Scientist: The target is the phage tail assembly chaperone protein (E, or 41 or 14) from Aquificae, possibly one domain of it: MEYQLIEPFEYEGQKVEKCTIKKTQVKVIDRIKAKTEAKSVFGTEEGDGFLLCLINRLCDFGVKIPSLELAEKLSAEDLDNIAMKVMGIDEDFLQYLAKNSDNSQK

The starting nanobody, numbered sequentially along its chain, is: DVQLQESGGGLVQAGGSLRLSCAASGSILSFYILGWWRQAPGKEREFVARIIFWSKITLADSVKGRFTISIDSAENTLALQMNRLKPEDTAVYYCFAWNDASYWGQGTQVTVSS

In silico complex, binder last:
């Protein structure tokens, strides 16, 4: 699945305009590894640092970008949009939560 | 496990304000969706407000301009500021959190008198 960046950026002379989501299901090991990296790089296992490390592991930007530099270049809106796709948070899911108020999904 | 505890409900006159808080037993930042739903007597539970990824806010049309949702990371709480309250806002308000599993608080009663 391809995602077109709202705010393209450059890294080492290459223009990054899109990313490819390589995994359609996030596994427990992906979360563990992303949390471990986020703690090492950003000092916390939670929040945007976690999301950034997760998407950097599960997506291909066409060039390998260290997570700290990706955090400096990727827009917050693109981070959220990519993370929503990776985690399966789509419009149907949001409509379901808003409409049904059901705590039994999945 | 995760527990959510609402507080701040009560009786208030129309036009008044209340602030609801939801305390989480684990880190509030471990949840990807946080929000408030409400249920009035004889009605289905309805969406009030949510935050996705700690910054992407959506409010129900019926409360836009009157309610504000926020996270207080220092207190580890989710808040709902309710201004210009109307009798139709009378309901039990439930805190909601999601991180691949859904968690609900037990609810806090808000009653708005004419």
């Amino acid at each position: 699945m391809e995602y077109q960046l709202i705010e393209p950026f450059e890294y080492e002379g290459q223009k990054v305009e899109k990313c490819t989501i390589k995994k359609t299901q996030v596994k427990v090991i992906d979360r563990i590894k992303a949390k471990t990296e986020a703690k090492s790089v950003f000092g916390t296992e939670e929040g945007d640092g976690f999301l950034l490390c997760l998407i950097n592991r599960l997506c291909d930007f066409g060039v390998k970008i260290p997570s700290l530099e990706l955090a400096e270049k990727l827009s917050a809106e693109d981070l959220d949009n990519i993370a929503m796709k990776v985690m399966g948070i789509d419009e149907d899911f949001l409509q379901y939560l808003a409409k049904n108020s059901d705590n039994s999904q999945k | 496990d995760v527990q959510l505890q609402e507080s701040g409900g009560g009786l208030v006159q129309a036009g008044g304000s209340l602030r609801l808080s939801c305390a989480a037993s684990g880190s509030i930042l471990s949840f990807y969706i946080l929000g408030w739903w409400r249920q009035a007597p004889g009605k289905e539970r309805e969406f009030v407000a949510r935050i996705i990824f700690w910054s992407k806010i959506t409010l129900a049309d019926s409360v836009k301009g009157r309610f504000t949702i926020s996270i207080d990371s220092a207190e580890n709480t989710l808040a709902l500021q309710m201004n210009r309250l109307k009798p139709e806002d009378t309901a039990v308000y439930y805190c909601f959190a999601w991180n691949d599993a859904s968690y609900w608080g037990q609810g806090t009663q808000v009653t708005v008198s004419s």

Colleague: Every structure and outcome here reflects a computed view of the interface, not a laboratory measurement.

Scientist: Does the Ser55Arg/Phe96Arg candidate gain or lose affinity for the target?

Colleague: It gains predicted affinity and becomes the running best. In the binder's CDR2, Ser55 only grazes target Asp80, whereas Arg55 forms salt bridges with target Asp48 and Asp80. In CDR3, Arg96 keeps the phenylalanine's contact with target Leu97 and adds a hydrogen bond to its backbone. Both arginines find suitable partners, so either could be responsible.

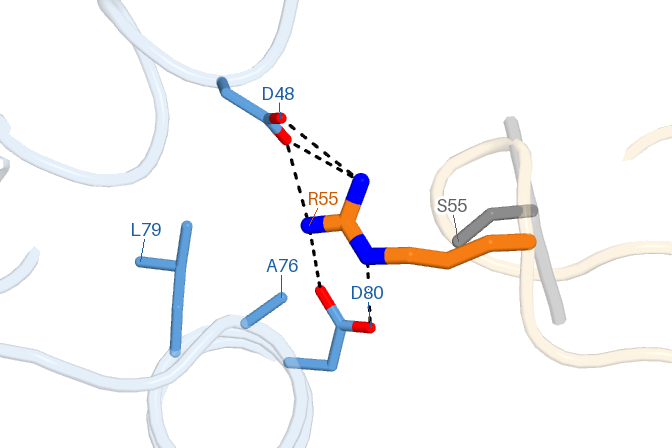
Ser55Arg near target Asp48 and Asp80, with the old side chain gray, the new one orange and target residues blue. In every panel, a dashed line is a polar contact in that particular model; the discussion ignores those that don't recur across predictions.

Scientist: Weaker or stronger: the binder with Tyr32Phe/Ile33Gly?

Colleague: Much weaker, by prediction. In CDR1, Phe32 still rests against target Phe50 and Met87 but lacks the hydroxyl, and the hydrogen bond to target Arg31 goes. Gly33 gives up the isoleucine's contacts with target Ile89 and Leu97, while binder Trp98 shifts from target Ile89 and Phe93 to Leu97. Lost hydrophobic packing probably contributes.

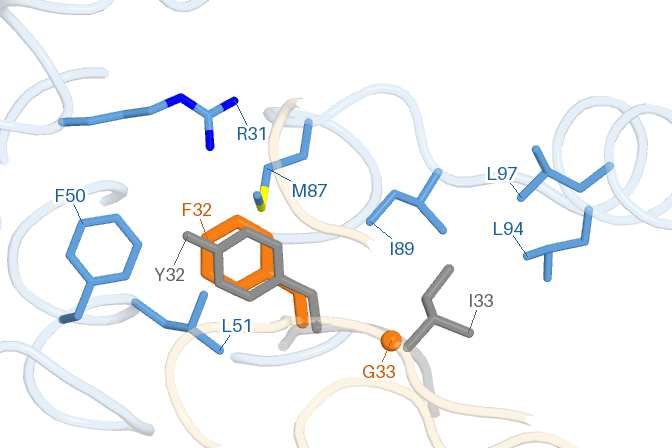
Tyr32Phe/Ile33Gly with target Arg31, Phe50, Met87, Ile89 and Leu97.

Scientist: Where does Ser27Ile/Tyr32Arg land relative to the running best?

Colleague: Far below it in the predictions. Ile27 in CDR1 cannot make the serine's hydrogen bond to target Glu46. Arg32 keeps contact with target Met87 but loses target Phe50, and it brings a positive charge close to target Arg31, which likely repels it.

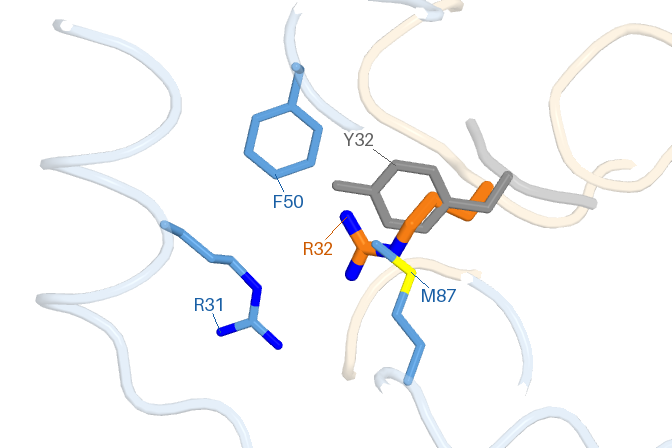
Tyr32Arg beside target Arg31, Phe50 and Met87.

Scientist: True or false: Ile52Val/Phe53Leu makes the nanobody a weaker binder.

Colleague: False, it is predicted to bind more strongly, and both CDR2 mutations join the running best. Val52 touches target Met84 and Leu94, as isoleucine does. Leu53 retains target Leu51, Asp80 and Met84 while giving up Ala83, Met87 and Ile89. Smaller side chains may settle more comfortably here, though the contacts alone don't explain the gain.

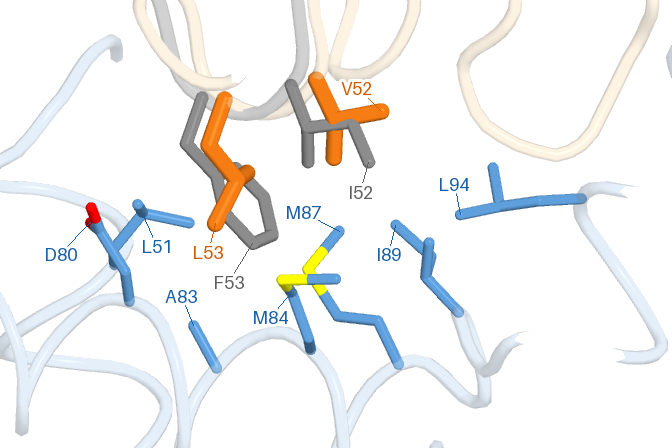
Ile52Val/Phe53Leu with target Leu51, Asp80, Met84 and Leu94.

Scientist: What happens to binding with Trp54Tyr/Asp100Gln?

Colleague: It is expected to go down. Tyr54 in CDR2 preserves the tryptophan's packing against target Gly47 and Leu51, even adding a hydrogen bond to the Gly47 backbone. In CDR3, however, Asp100's salt bridge with target Arg31 is gone, and neutral Gln100 merely brushes target Val26. The missing charge pair is a plausible cause, although the smaller ring could also matter.

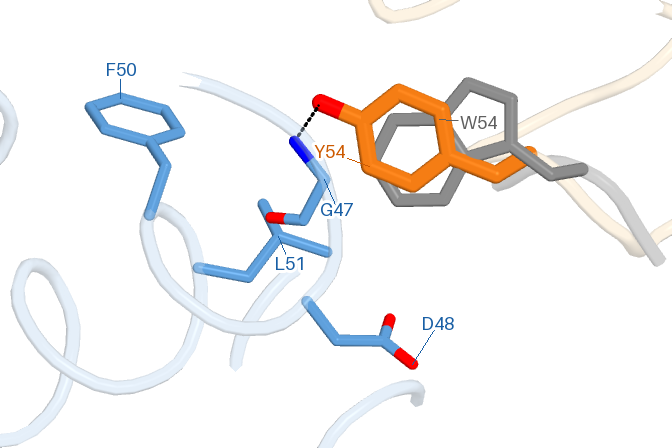
Trp54Tyr next to target Gly47 and Leu51.

Scientist: Tell me whether Arg55Asn/Arg96Phe gains or loses affinity.

Colleague: It loses modelled affinity. Asn55 still reaches target Asp48 and Asp80, but with hydrogen bonds in place of salt bridges. Phe96 lies against target Leu97 without the arginine's hydrogen bonds to the target backbone at Leu97 and Asn100. This suggests that at least one arginine offers more than simple contact.

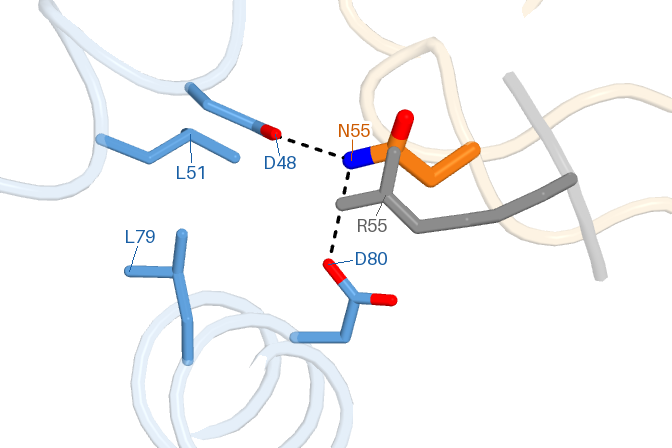
Arg55Asn near target Asp48 and Asp80.

Scientist: Is the binder weaker or stronger with Val52Ile/Trp98Tyr?

Colleague: Weaker, as computed. Ile52 keeps the valine's contact with target Leu94 but here misses target Met84. In CDR3, Trp98 spans target Ile89 and Phe93, while the smaller Tyr98 reaches only Phe93. Both mutations thin the hydrophobic packing, and either may account for the decline.

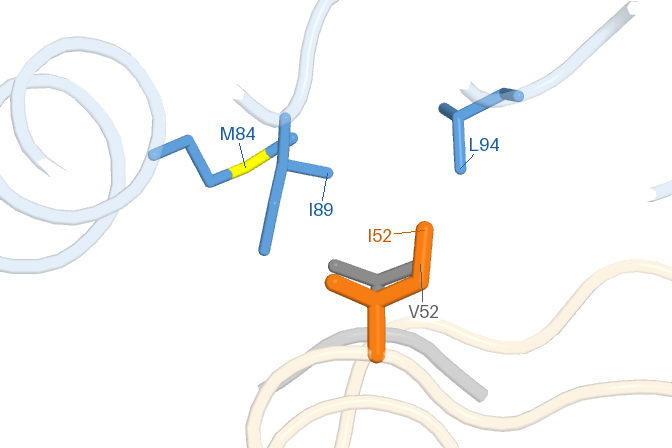
Val52Ile among target Met84, Ile89 and Leu94.

Scientist: Where does Tyr32Trp/Leu53Trp stand against the running best?

Colleague: It is predicted to fall far below. Trp32 keeps target Met87 but trades target Phe50 for packing against Arg31. Trp53 adds target Ala83, Met87 and Ile89 to the leucine's contacts. Touching more of the target need not mean fitting it better, and these bulky rings may crowd the interface.

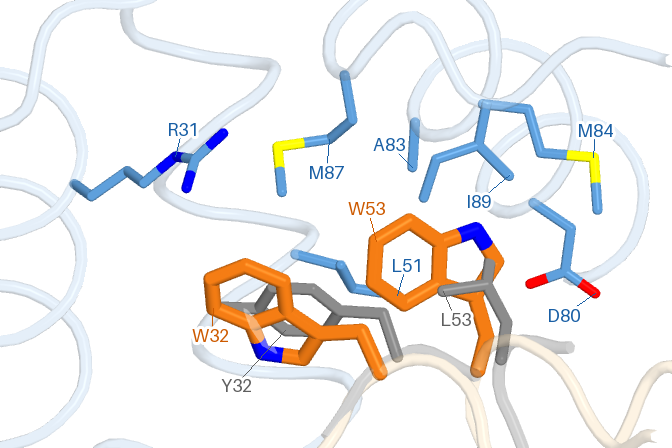
Tyr32Trp/Leu53Trp with target Arg31, Leu51, Met84 and Met87.

Scientist: True or false: Ile33Arg/Arg55Tyr weakens binding.

Colleague: True, and the predicted loss is large. This candidate cannot be placed reliably on the target, so its contacts are unknown. In the running best, Ile33 nestles against target Ile89, Phe93 and Leu97, and Arg55 pairs with target Asp48 and Asp80. Adding charge at a greasy patch while removing it from an acidic one is probably a poor match.

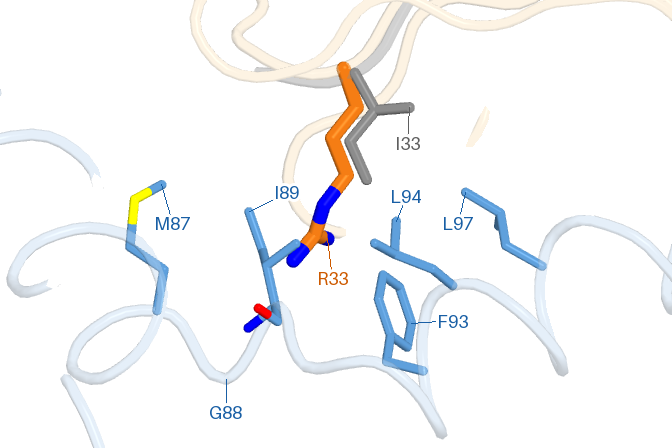
Ile33Arg laid onto the earlier design's pose, near target Ile89, Phe93 and Leu97.

Scientist: How does binding respond to Ser27Gly/Leu53Phe?

Colleague: It is predicted to drop. Gly27 loses the hydrogen bond to target Glu46. Phe53 regains target Ala83, Met87 and Ile89, while binder Val52 loses target Leu94. A new hydrogen bond from framework Arg45 to the backbone of target Ser101 apparently doesn't compensate. This fits a preference for leucine at binder position 53 without isolating it.

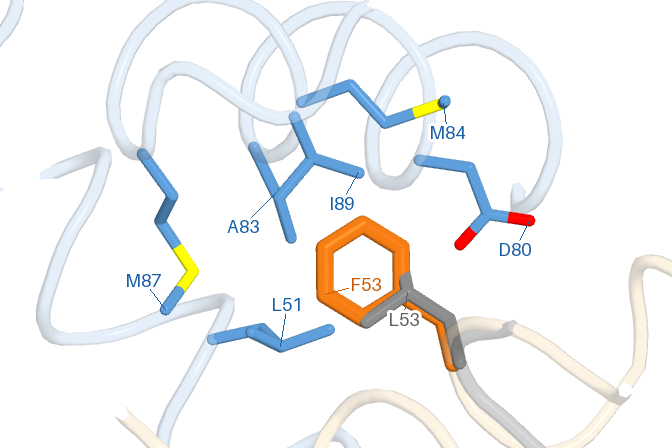
Leu53Phe with target Leu51, Ala83, Met84, Met87 and Ile89.

Scientist: Does Trp54Thr/Arg96His gain or lose affinity?

Colleague: It loses a great deal of predicted affinity. Thr54 has no lasting contact where tryptophan covers target Gly47 and Leu51. His96 still touches target Leu97 but lacks the arginine's backbone hydrogen bonds. The binder's framework also loosens: Trp37 loses its hydrogen bond to target Ala98, Phe47 its contact with that residue, and Arg45 its packing against target Ser101. Arg96 may help hold this stretch of the target in place.

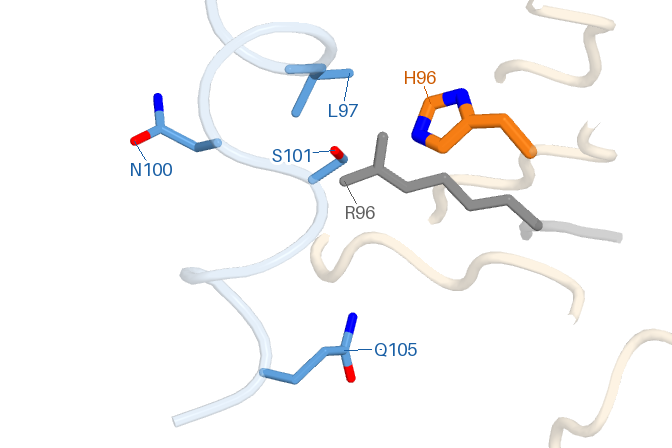
Arg96His near target Leu97, Asn100 and Ser101.

Scientist: Weaker or stronger with Ser27His/Ser30Trp?

Colleague: Weaker, the predictions say. His27 preserves the hydrogen bond to target Glu46 and also leans against it. Nearby in CDR1, Ser30 touches that same glutamate, whereas Trp30 meets target Lys35 instead. The loop may prefer small residues here, but the contacts give no clear explanation.

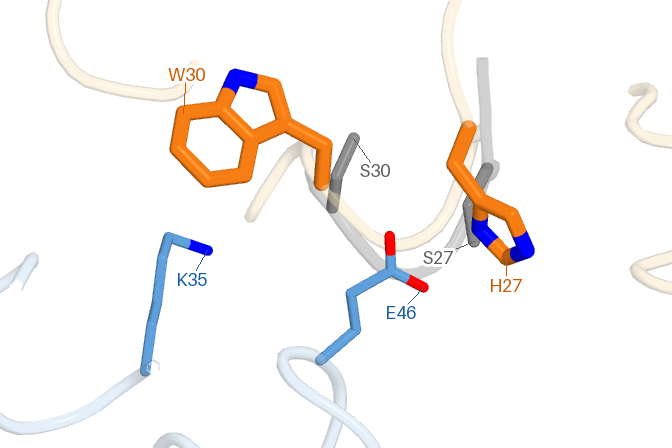
Ser27His/Ser30Trp with target Lys35 and Glu46.

Scientist: Where does Arg55Thr/Arg96Ser land relative to the running best?

Colleague: Far below it, as modelled. Thr55 offers a hydrogen bond to target Asp80 in place of the salt bridges, and Ser96 makes no consistent contact. Binder Val52 and Leu53 pick up some packing, but binder Ile33 loses target Leu97, and the hydrogen bond from framework Trp37 to target Ala98 goes, along with framework Phe47's contact there. Short polar side chains seem unable to replace arginine's reach and charge.

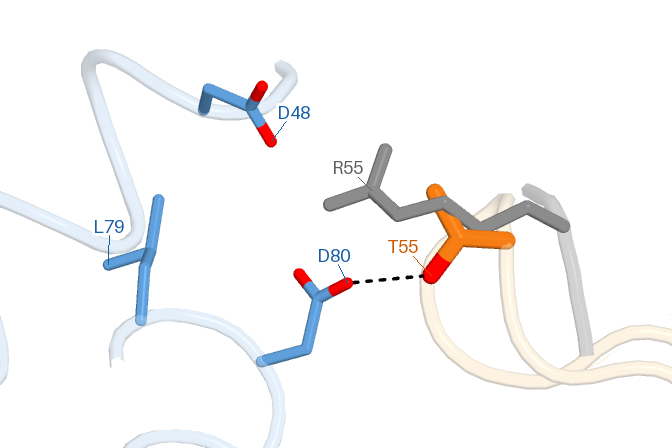
Arg55Thr beside target Asp48, Leu79 and Asp80.

Scientist: True or false: Trp98Tyr/Asp100Trp makes it a weaker binder.

Colleague: False; predicted binding hardly shifts, and the running best stays. Tyr98 again loses target Ile89. Trp100 gives up the salt bridge but spreads over target Val26, Arg31, Phe50 and Met87, while binder Tyr32 gains target Leu51. The added packing may offset the losses, so a negative charge at binder position 100 appears replaceable.

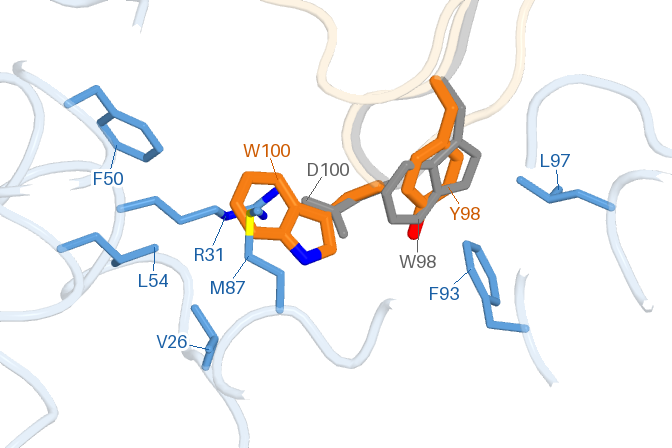
Trp98Tyr/Asp100Trp with target Val26, Arg31, Phe50, Met87 and Phe93.

Scientist: What happens to binding with Tyr32His/Ile33Arg?

Colleague: It is expected to fall sharply, and no dependable bound arrangement emerges. In the running best, Tyr32 covers target Phe50 and Met87, and Ile33 covers target Ile89, Phe93 and Leu97. More polar replacements presumably suit those surfaces poorly. Both candidates with Arg33 fare this way, though each carries another mutation.

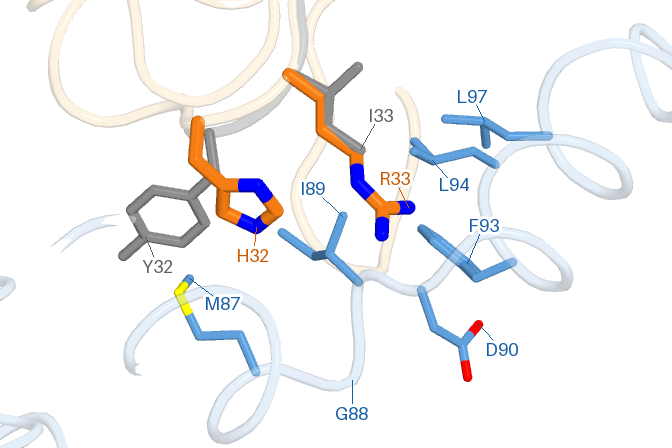
Tyr32His/Ile33Arg laid onto the earlier design's pose, near target Met87, Ile89, Phe93 and Leu97.

Scientist: Tell me whether Ile33Leu/Arg55Lys gains or loses affinity.

Colleague: It loses heavily in computed affinity, conservative as both mutations look. Lys55 keeps the salt bridges with target Asp48 and Asp80. Leu33 retains target Leu97 but loses Ile89 and Phe93. Elsewhere, binder Val52 and Arg96 lose packing against target Leu94 and Leu97, respectively, and binder Trp37 loses its hydrogen bond. Isoleucine's branching may be important, though a cost from lysine can't be excluded.

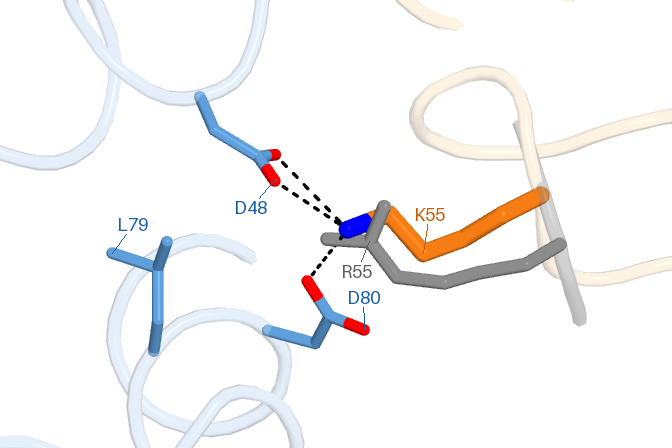
Arg55Lys near target Asp48 and Asp80.

Scientist: Weaker or stronger: the binder with Leu53Pro/Asp100Trp?

Colleague: Predicted to be much weaker, with a placement too uncertain to read contacts from. The mutations remove the leucine that meets target Leu51, Asp80 and Met84, and the aspartate that pairs with target Arg31. Since Trp100 is tolerated alongside binder Tyr98, suspicion falls on proline, whose constrained backbone could distort CDR2.

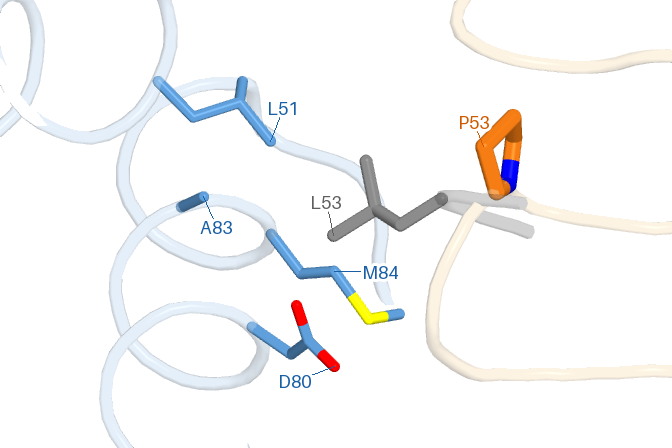
Leu53Pro with target Leu51, Asp80, Ala83 and Met84.

Scientist: How does Lys56Leu/Ser102Arg compare with the running best?

Colleague: It lands far below in the predictions. Leu56 in CDR2 touches target Asp80 and Met84, as lysine does. In CDR3, Ser102 only skims target Gln105, while Arg102 lies against target Leu97. Binder Arg45 and Leu53 lose packing against target Ser101 and Asp80, respectively. Removing a positive charge near that aspartate may hurt, but the contacts don't readily explain so large a drop.

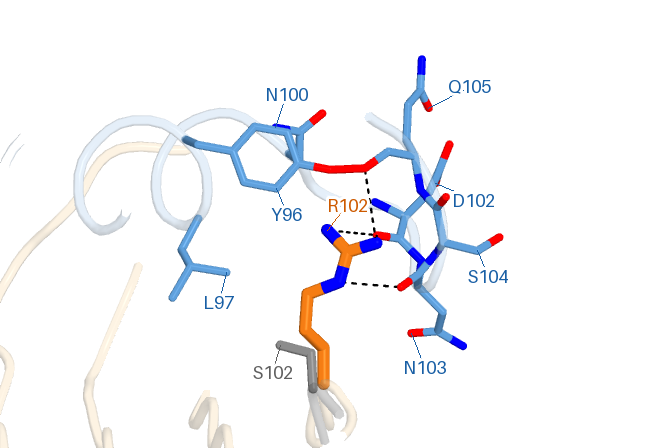
Ser102Arg near target Leu97, Asn100 and Gln105.

Scientist: Which design is best overall?

Colleague: The one carrying Ile52Val/Phe53Leu/Ser55Arg/Phe96Arg, which has a confidently modelled interface and is predicted to bind far better than the start: DVQLQESGGGLVQAGGSLRLSCAASGSILSFYILGWWRQAPGKEREFVARIVLWRKITLADSVKGRFTISIDSAENTLALQMNRLKPEDTAVYYCRAWNDASYWGQGTQVTVSS

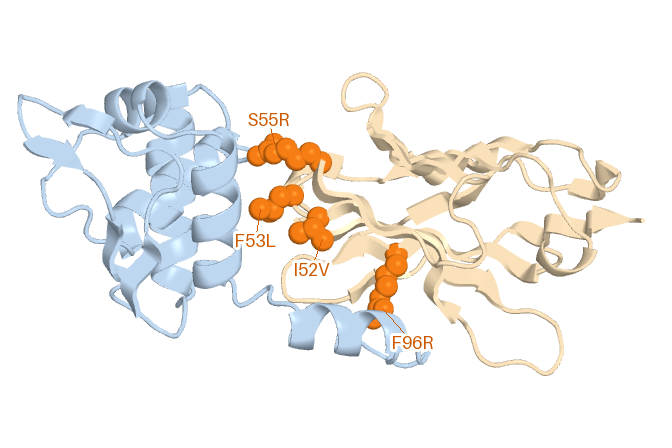
The whole final complex, with the target pale blue, the binder pale orange and side chains that differ from the start as orange spheres.

Scientist: What does this target want from a binder?

Colleague: Because the mutations come in pairs, individual preferences are inferences. The predictions favor long, positive side chains at binder positions 55 and 96: Arg55 for target Asp48 and Asp80, and Arg96 for the target backbone at Leu97 and Asn100.

They also favor closely fitted hydrophobic packing. Binder Ile33 and Trp98 cover target Ile89 and Phe93, binder Tyr32 meets target Phe50 and Met87, and binder Trp54 lies over target Gly47 and Leu51. Around target Met84, the binder's modestly sized Val52 and Leu53 are preferred. Small, polar binder Ser27 suits target Glu46, and binder Asp100 complements target Arg31, though tryptophan may substitute there.

The predictions argue against arginine at binder positions 32 and 33, shrinking or reshaping Ile33, large rings or proline at 53, and short side chains at 54, 55 and 96. Matching shape and charge appears to count for more than adding contacts.